# Antibody variants against a helix-turn-helix domain

The target is a helix-turn-helix domain from Eubacteriales: MPNLKLKAERELKAVNQSEVAKYLGISPNTYWSKENGKTEFTISEAKKLAEYFGVSVMELFFNNLDNNKLTM

The starting antibody Fv, numbered sequentially along each chain: VH: QVQLVQSGAEVKKPGASVKVSCKASGYTFTDHIMNWVRQAPRQGLEWMGMIHVEVGVARYAQKFKDRVTMTRDTSTSTVYMELSSLRSEDTAVYYCARAVKIMDGVYRLDYWGQGTLVTVSS VL: DIVMTQTPLSLSVTPGQPASISCRSSESLDDAFGIPRLYWYLHKPGQPPQLLIYLASNRYSGVPDRFSGSGSGTDFTLKISRVEAEDVGVYYCMQNLKITYTFGGGTKVEIK

This is the structural model for those sequences.
């Protein structure tokens, strides 16, 4: 399942997947797989992403449901 | 045909709040980020913030971050901008503007609403 | 915030003559791939702002080819090769490299 919060944060920051992959030290294809939930981020990668986007690891990877997602 | 139709003009007293709506049609509402921009009389354009419509996450200009809230209702294809603790300098025309993706991570503002005049006067 | 400084503040142009508007940013607008995140808008009174140029040099759909944009880094220029009566209004540069997104102060173009 795609990480919708991570994708939204990247889109709001207006950066592409290759730039985020460069920040993590991984390939763009590896990043794509992780953002789309096909493979998992490491704890180190999760911490870097939280720092990069200015949010907590909990908010980015363990975010709560809000009623906007349920009301569609 | 893309349309962004905003709510009507409002007159408010200092200290009040205003909530401006922007109803989208002619495209898939959740595929796009919505921006808000204002223009005070005889002033330039000022970006206020944006909302990721699919997820409902917003980002605000630092100037407004403590007074502005942007939300959406996907069932009515409508975004909202609420500005609280209004002052006379908040008198402006407020615009919603759709972002279109040019390439991954790159957007441009391509369609704008007609604008909503908010007047703050005592 | 990235400060965007436009010059001149206003232009009075004889019909059919060229016009040039400068936009300078307080830091480079080039992204990691060297693409400048700079836009030009025209705001006519009583109308919403309209996009003219995106990513410094690309004309938006329907924009006449007398409009051209150039520049990279911190220095950008919008040129109008032959100003027409319909080109009157206030021109803004805008950056979306970093939040907060910022506009220049605007350049008013008039026909004299």

All structures and binding outcomes here are computed rather than measured, and may be mistaken.

## The CDR-L1 and CDR-H2 loops

Problem: What does light-chain F33D do in CDR-L1?

Solution: The mutant is more likely to bind, by the model, and becomes the baseline. Phenylalanine rests against target Ser18, whereas aspartate hydrogen-bonds to target Asn16. Elsewhere, heavy-chain Tyr107 meets target Glu11, and light-chain Tyr101 loses its hydrogen bond to the target backbone.

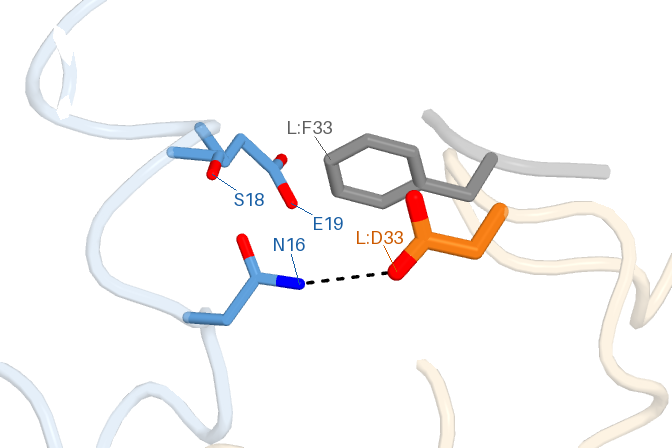
Light-chain F33D, with the old side chain gray, the new one orange, and target Asn16, Ser18 and Glu19 blue. Each close-up shows one of several predicted models, with close polar atoms joined by dashes; the text counts only contacts that most of the models share.

Problem: How does heavy-chain V55A + K101E fare?

Solution: The model finds binding far less likely and cannot place the antibody reliably. In the baseline, Val55 in CDR-H2 touches target Leu4 and Ala8, and Lys101 in CDR-H3 forms a salt bridge with target Glu11. Reversing that charge could turn attraction into repulsion.

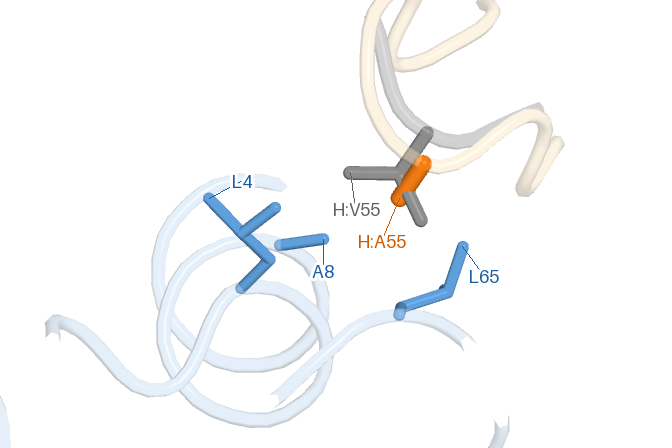
Heavy-chain V55A beside target Leu4, Ala8 and Leu65.

Problem: What about heavy-chain V55A alone?

Solution: Predicted binding becomes more likely, and the edit is kept. Alanine gives up target Ala8 but retains Leu4, which heavy-chain Glu54 now also reaches. This points to K101E as the previous mutant's liability.

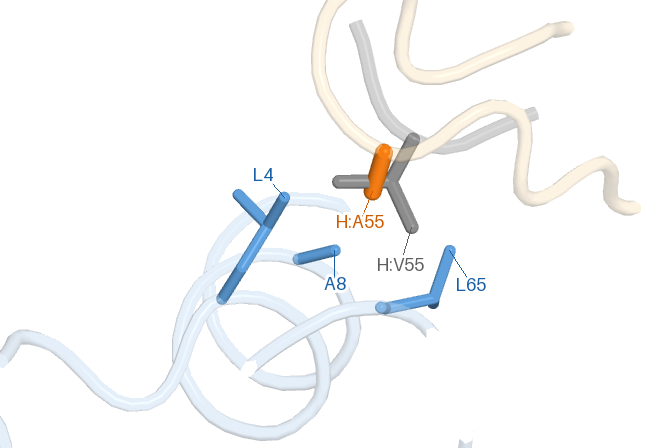
Heavy-chain V55A with target Leu4, Ala8 and Leu65.

Problem: Does light-chain D33P change anything?

Solution: The modelled chance of binding is about the same, so aspartate stays. Proline loses the hydrogen bond to target Asn16 and only grazes that residue and Glu19, suggesting the bond is dispensable.

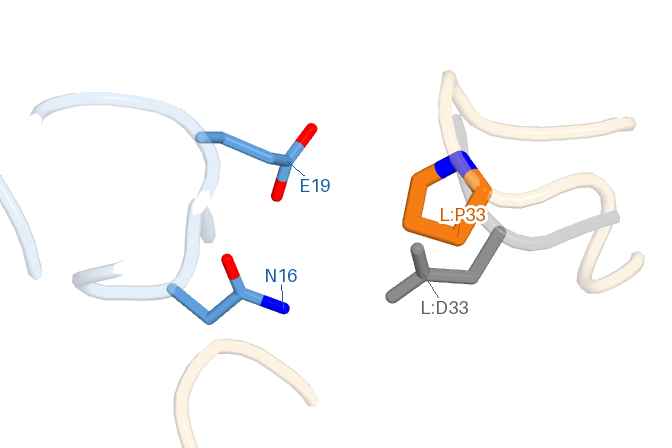
Light-chain D33P near target Asn16 and Glu19.

## From target Leu4 to Glu19

Problem: What follows from heavy-chain V57I + Y107F?

Solution: By the model, this pair is more likely to bind, and both edits join the baseline. In CDR-H2, the longer isoleucine keeps target Leu12 and adds Lys5. In CDR-H3, phenylalanine stays against target Glu11 but leaves Ala14. Either edit could supply the gain.

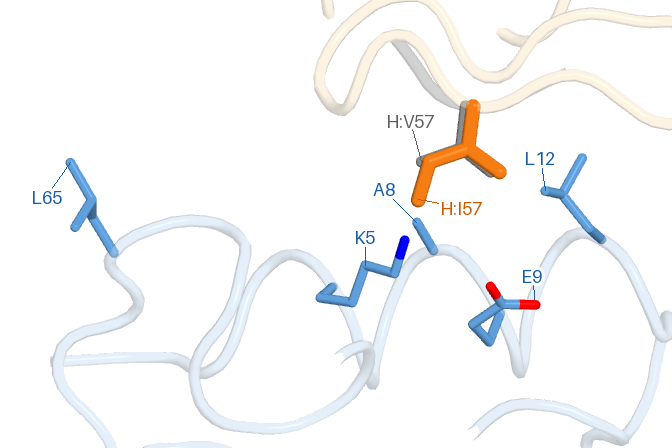
Heavy-chain V57I among target Lys5, Ala8, Glu9 and Leu12.

Problem: How do two aromatics, heavy-chain A55F + D104Y, perform?

Solution: They make binding far less likely in the prediction. Phenylalanine extends beyond target Leu4 to Ala8 and Leu65. Tyrosine in CDR-H3 still touches target Asn16 but forfeits aspartate's salt bridge to Arg10 and hydrogen bond to the Gln17 backbone. Added bulk, lost polar bonds or both may be responsible.

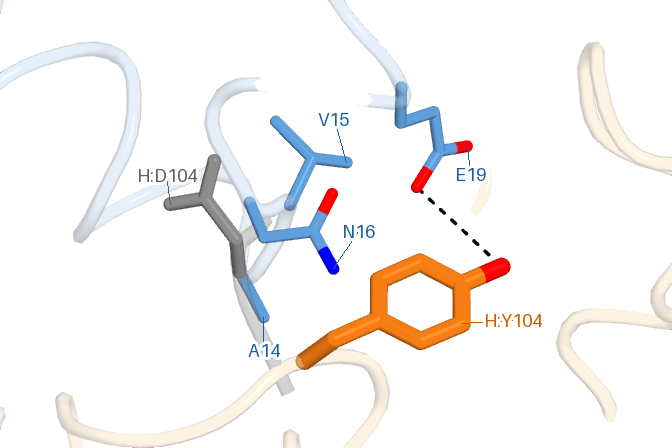
Heavy-chain D104Y near target Ala14, Val15 and Asn16, with the old binder laid onto the new pose.

Problem: What is the effect of light-chain A32G?

Solution: The model rates it less likely to bind. Removing the methyl group ends the contact with target Glu19, and light-chain Asp33 and Arg37 lose their hydrogen bonds to the target. Glycine's flexibility may loosen CDR-L1.

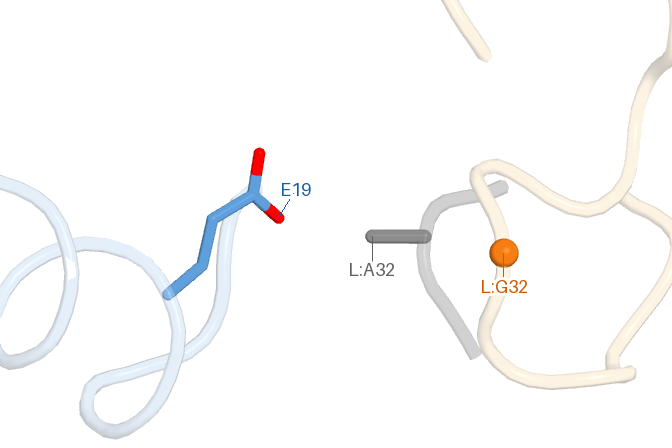
Light-chain A32G beside target Glu19.

Problem: Where does heavy-chain A55I lead?

Solution: Binding is less likely, by the model. Isoleucine touches target Ala8 as well as Leu4, as valine did, while heavy-chain Glu54 loses target Leu4. A small residue may let this loop settle better.

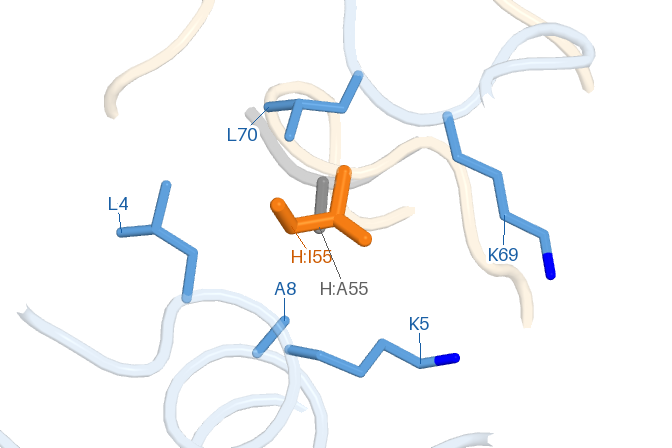
Heavy-chain A55I with target Leu4, Lys5 and Ala8.

## CDR-H3 and its neighbours

Problem: What happens with heavy-chain D104S + light-chain Y101V?

Solution: The mutant is computed to be less likely to bind. Serine hydrogen-bonds to target Glu19 and the Asn16 backbone, but lacks the charge that paired with target Arg10. In CDR-L3, valine loses tyrosine's faint contact with target Leu12 and Ala14. The two effects cannot be separated.

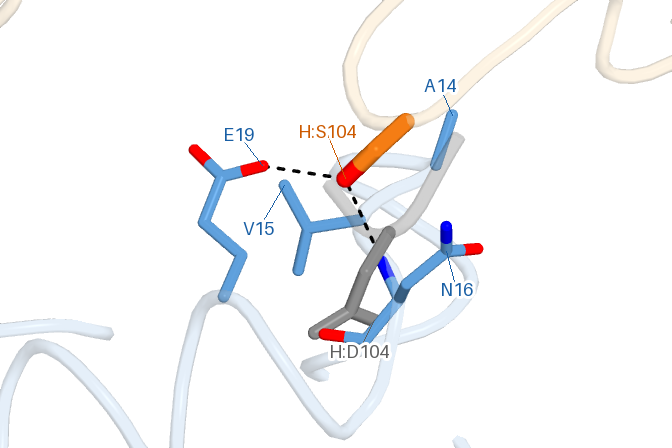
Heavy-chain D104S near target Asn16 and Glu19, with the old binder laid onto the new pose.

Problem: How does heavy-chain K101R compare with the baseline?

Solution: It is about as likely to bind, by the model, and lysine remains. Arginine preserves the salt bridge to target Glu11, apparently the feature that matters. Escaping the like charge of target Lys7 brings no evident benefit.

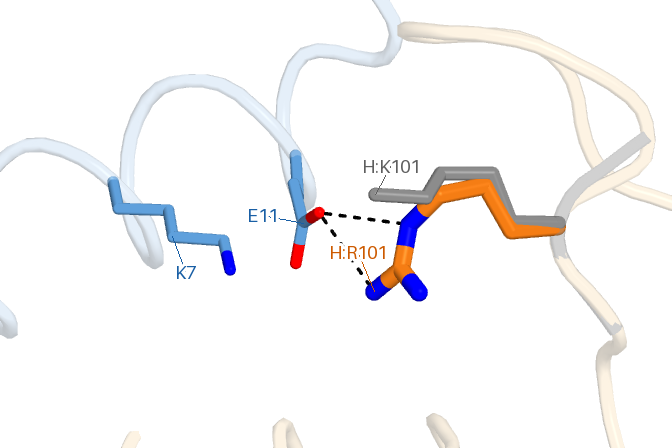
Heavy-chain K101R with target Lys7 and Glu11.

Problem: What does heavy-chain A55L + D104Y do?

Solution: Predicted binding is far less likely, and no dependable pose emerges. Leucine enlarges the residue that faced target Leu4, while tyrosine removes the acid that paired with target Arg10. Both changes could contribute.

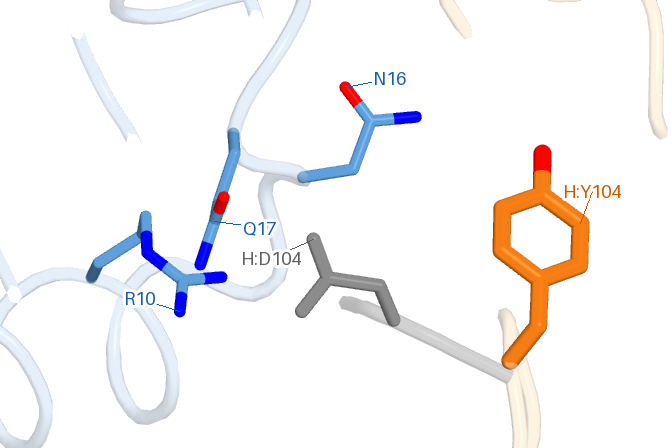
Heavy-chain D104Y near target Arg10, Asn16 and Gln17, with the mutant laid onto the baseline's pose.

Problem: And heavy-chain H52R + G105F?

Solution: The model judges this mutant far less likely to bind and leaves its placement uncertain. Baseline His52 in CDR-H2 lies against target Ala8 and Leu12 and hydrogen-bonds to Glu11, while heavy-chain Gly105 skims target Ala14 through Asn16. Larger side chains may not fit.

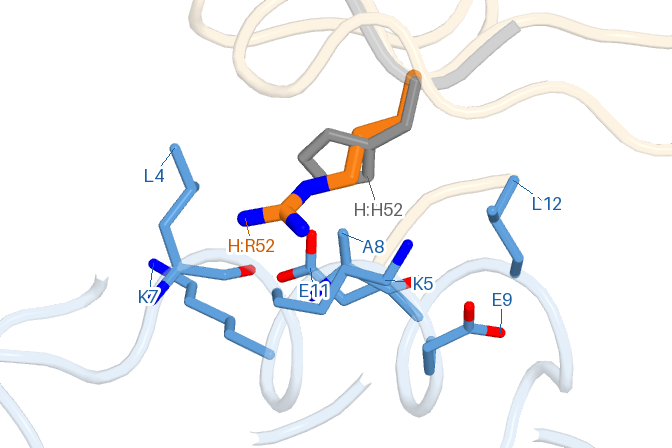
Heavy-chain H52R near target Ala8, Glu11 and Leu12, with the mutant laid onto the baseline's pose.

## Around target Leu12 and Ala14

Problem: What comes of heavy-chain M50W + V100E?

Solution: The pair is more likely to bind, by the model, and is carried forward. Methionine in CDR-H2 only touches target Leu12, whereas tryptophan also hydrogen-bonds to its backbone and reaches Ala14. Heavy-chain Arg59 gains a hydrogen bond to the backbone of target Phe53. Position 100 in CDR-H3 makes no lasting target contact either way, though an indirect contribution remains possible.

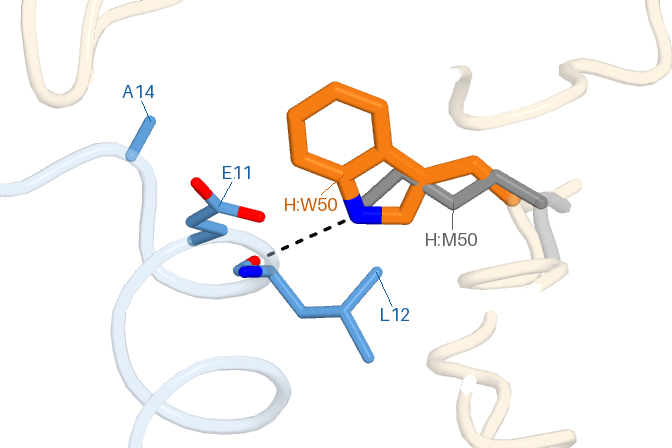
Heavy-chain M50W beside target Glu11, Leu12 and Ala14.

Problem: How does heavy-chain W50M + G105Y turn out?

Solution: Binding becomes far less likely in the model. Methionine keeps target Leu12 but loses the backbone bond and Ala14. Tyrosine presses against target Ala14, Val15 and Asn16, which glycine merely brushed, and may displace heavy-chain Asp104, which releases target Asn16 and Gln17.

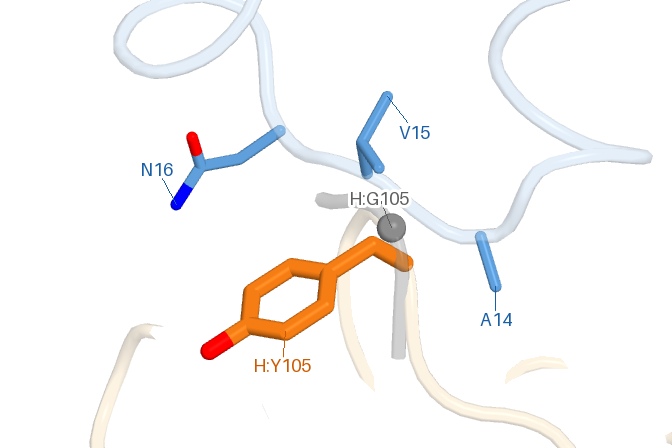
Heavy-chain G105Y with target Ala14, Val15 and Asn16.

Problem: What about heavy-chain A55F + light-chain R37K?

Solution: This mutant is predicted to be far less likely to bind. Lysine in CDR-L1 retains arginine's hydrogen bond to the backbone of target Ala14. Phenylalanine adds target Ala8, while heavy-chain Glu54 loses target Leu4. That echoes A55I, though the lysine may also cost something.

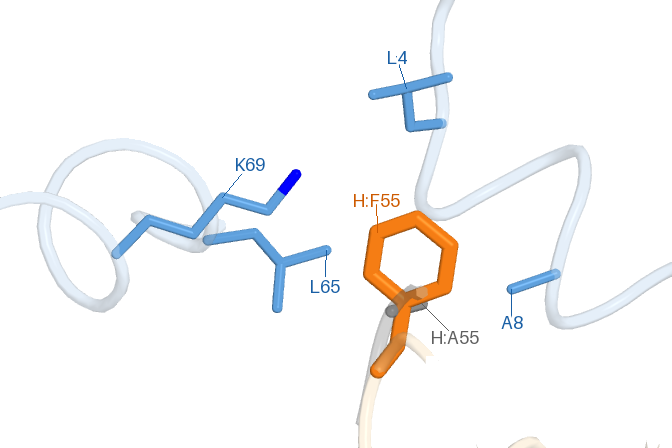
Heavy-chain A55F among target Leu4, Ala8, Leu65 and Lys69.

Problem: What results from heavy-chain H52V + light-chain N96L?

Solution: By the model, binding is far less likely, with no trustworthy arrangement to inspect. Valine cannot reproduce histidine's hydrogen bond to target Glu11. The CDR-L3 asparagine scarcely meets target Ala14, so contacts say little about replacing it.

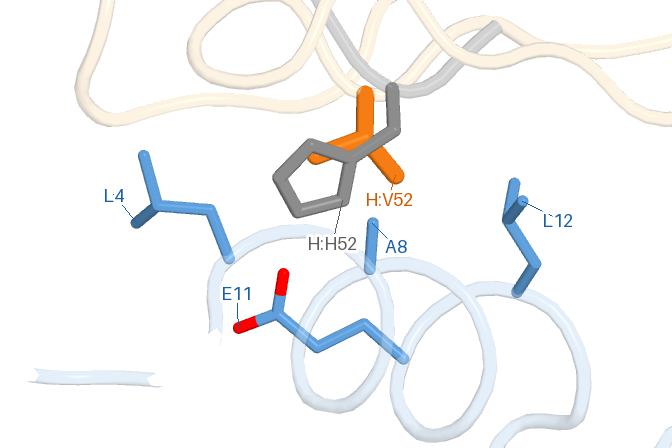
Heavy-chain H52V near target Ala8, Glu11 and Leu12.

Problem: How does heavy-chain W50M + light-chain D33I perform?

Solution: The model makes it far less likely to bind. Methionine again loses the backbone bond to target Leu12 and the contact with Ala14, while isoleucine cannot hydrogen-bond to target Asn16. Since proline was tolerated at light-chain position 33, losing tryptophan may matter more, but neither edit is isolated.

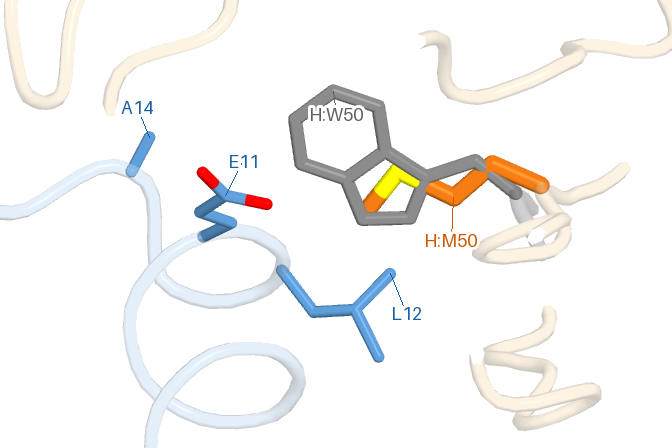
Heavy-chain W50M with target Glu11, Leu12 and Ala14.

Problem: What is the effect of heavy-chain R59Y + D104S?

Solution: The prediction is a mutant far less likely to bind. Tyrosine in CDR-H2 keeps target Leu12 but drops the salt bridge to Glu9 and the backbone bond to Phe53. Serine keeps target Asn16 and Gln17, but offers Arg10 only a hydrogen bond. Losing two charge pairs plausibly explains the drop.

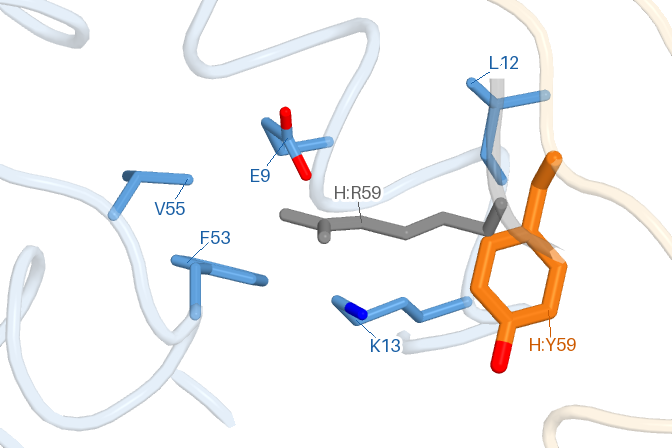
Heavy-chain R59Y among target Glu9, Leu12 and Phe53.

## The whole interface

The best design combines heavy-chain M50W + V55A + V57I + V100E + Y107F with light-chain F33D. By the model, it is far more likely to bind than the start, and its interface is predicted with confidence.

Its sequence: VH: QVQLVQSGAEVKKPGASVKVSCKASGYTFTDHIMNWVRQAPRQGLEWMGWIHVEAGIARYAQKFKDRVTMTRDTSTSTVYMELSSLRSEDTAVYYCARAEKIMDGVFRLDYWGQGTLVTVSS VL: DIVMTQTPLSLSVTPGQPASISCRSSESLDDADGIPRLYWYLHKPGQPPQLLIYLASNRYSGVPDRFSGSGSGTDFTLKISRVEAEDVGVYYCMQNLKITYTFGGGTKVEIK

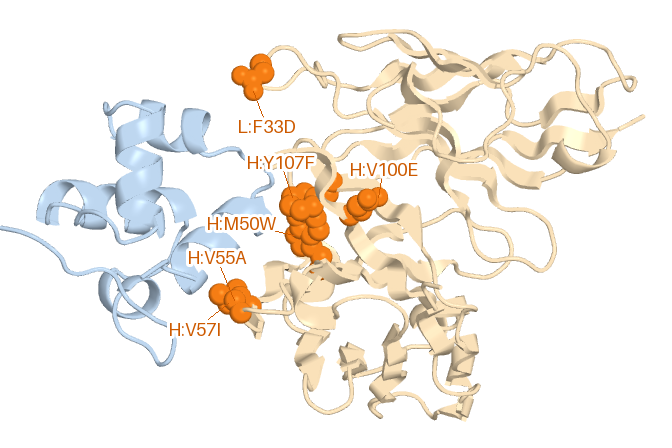
The final complex, with the target pale blue, the binder pale orange and side chains that differ from the start as orange spheres.

The predictions favor a heavy-chain cluster around target Leu12, made of nonpolar Ile33 and Ile57 together with Trp50 and His52, whose rings both pack and hydrogen-bond. Around it they favor complementary charges: heavy-chain Arg59 for target Glu9, heavy-chain Asp104 for target Arg10, and lysine or arginine at heavy-chain position 101 for target Glu11. Much of this rests on paired edits.

Single edits favor alanine at heavy-chain position 55, alanine over glycine at light-chain position 32, and aspartate or proline over phenylalanine at light-chain position 33. The predictions argue against bulk at heavy-chain position 55 and probably 105, and against trading salt bridges for neutral contacts.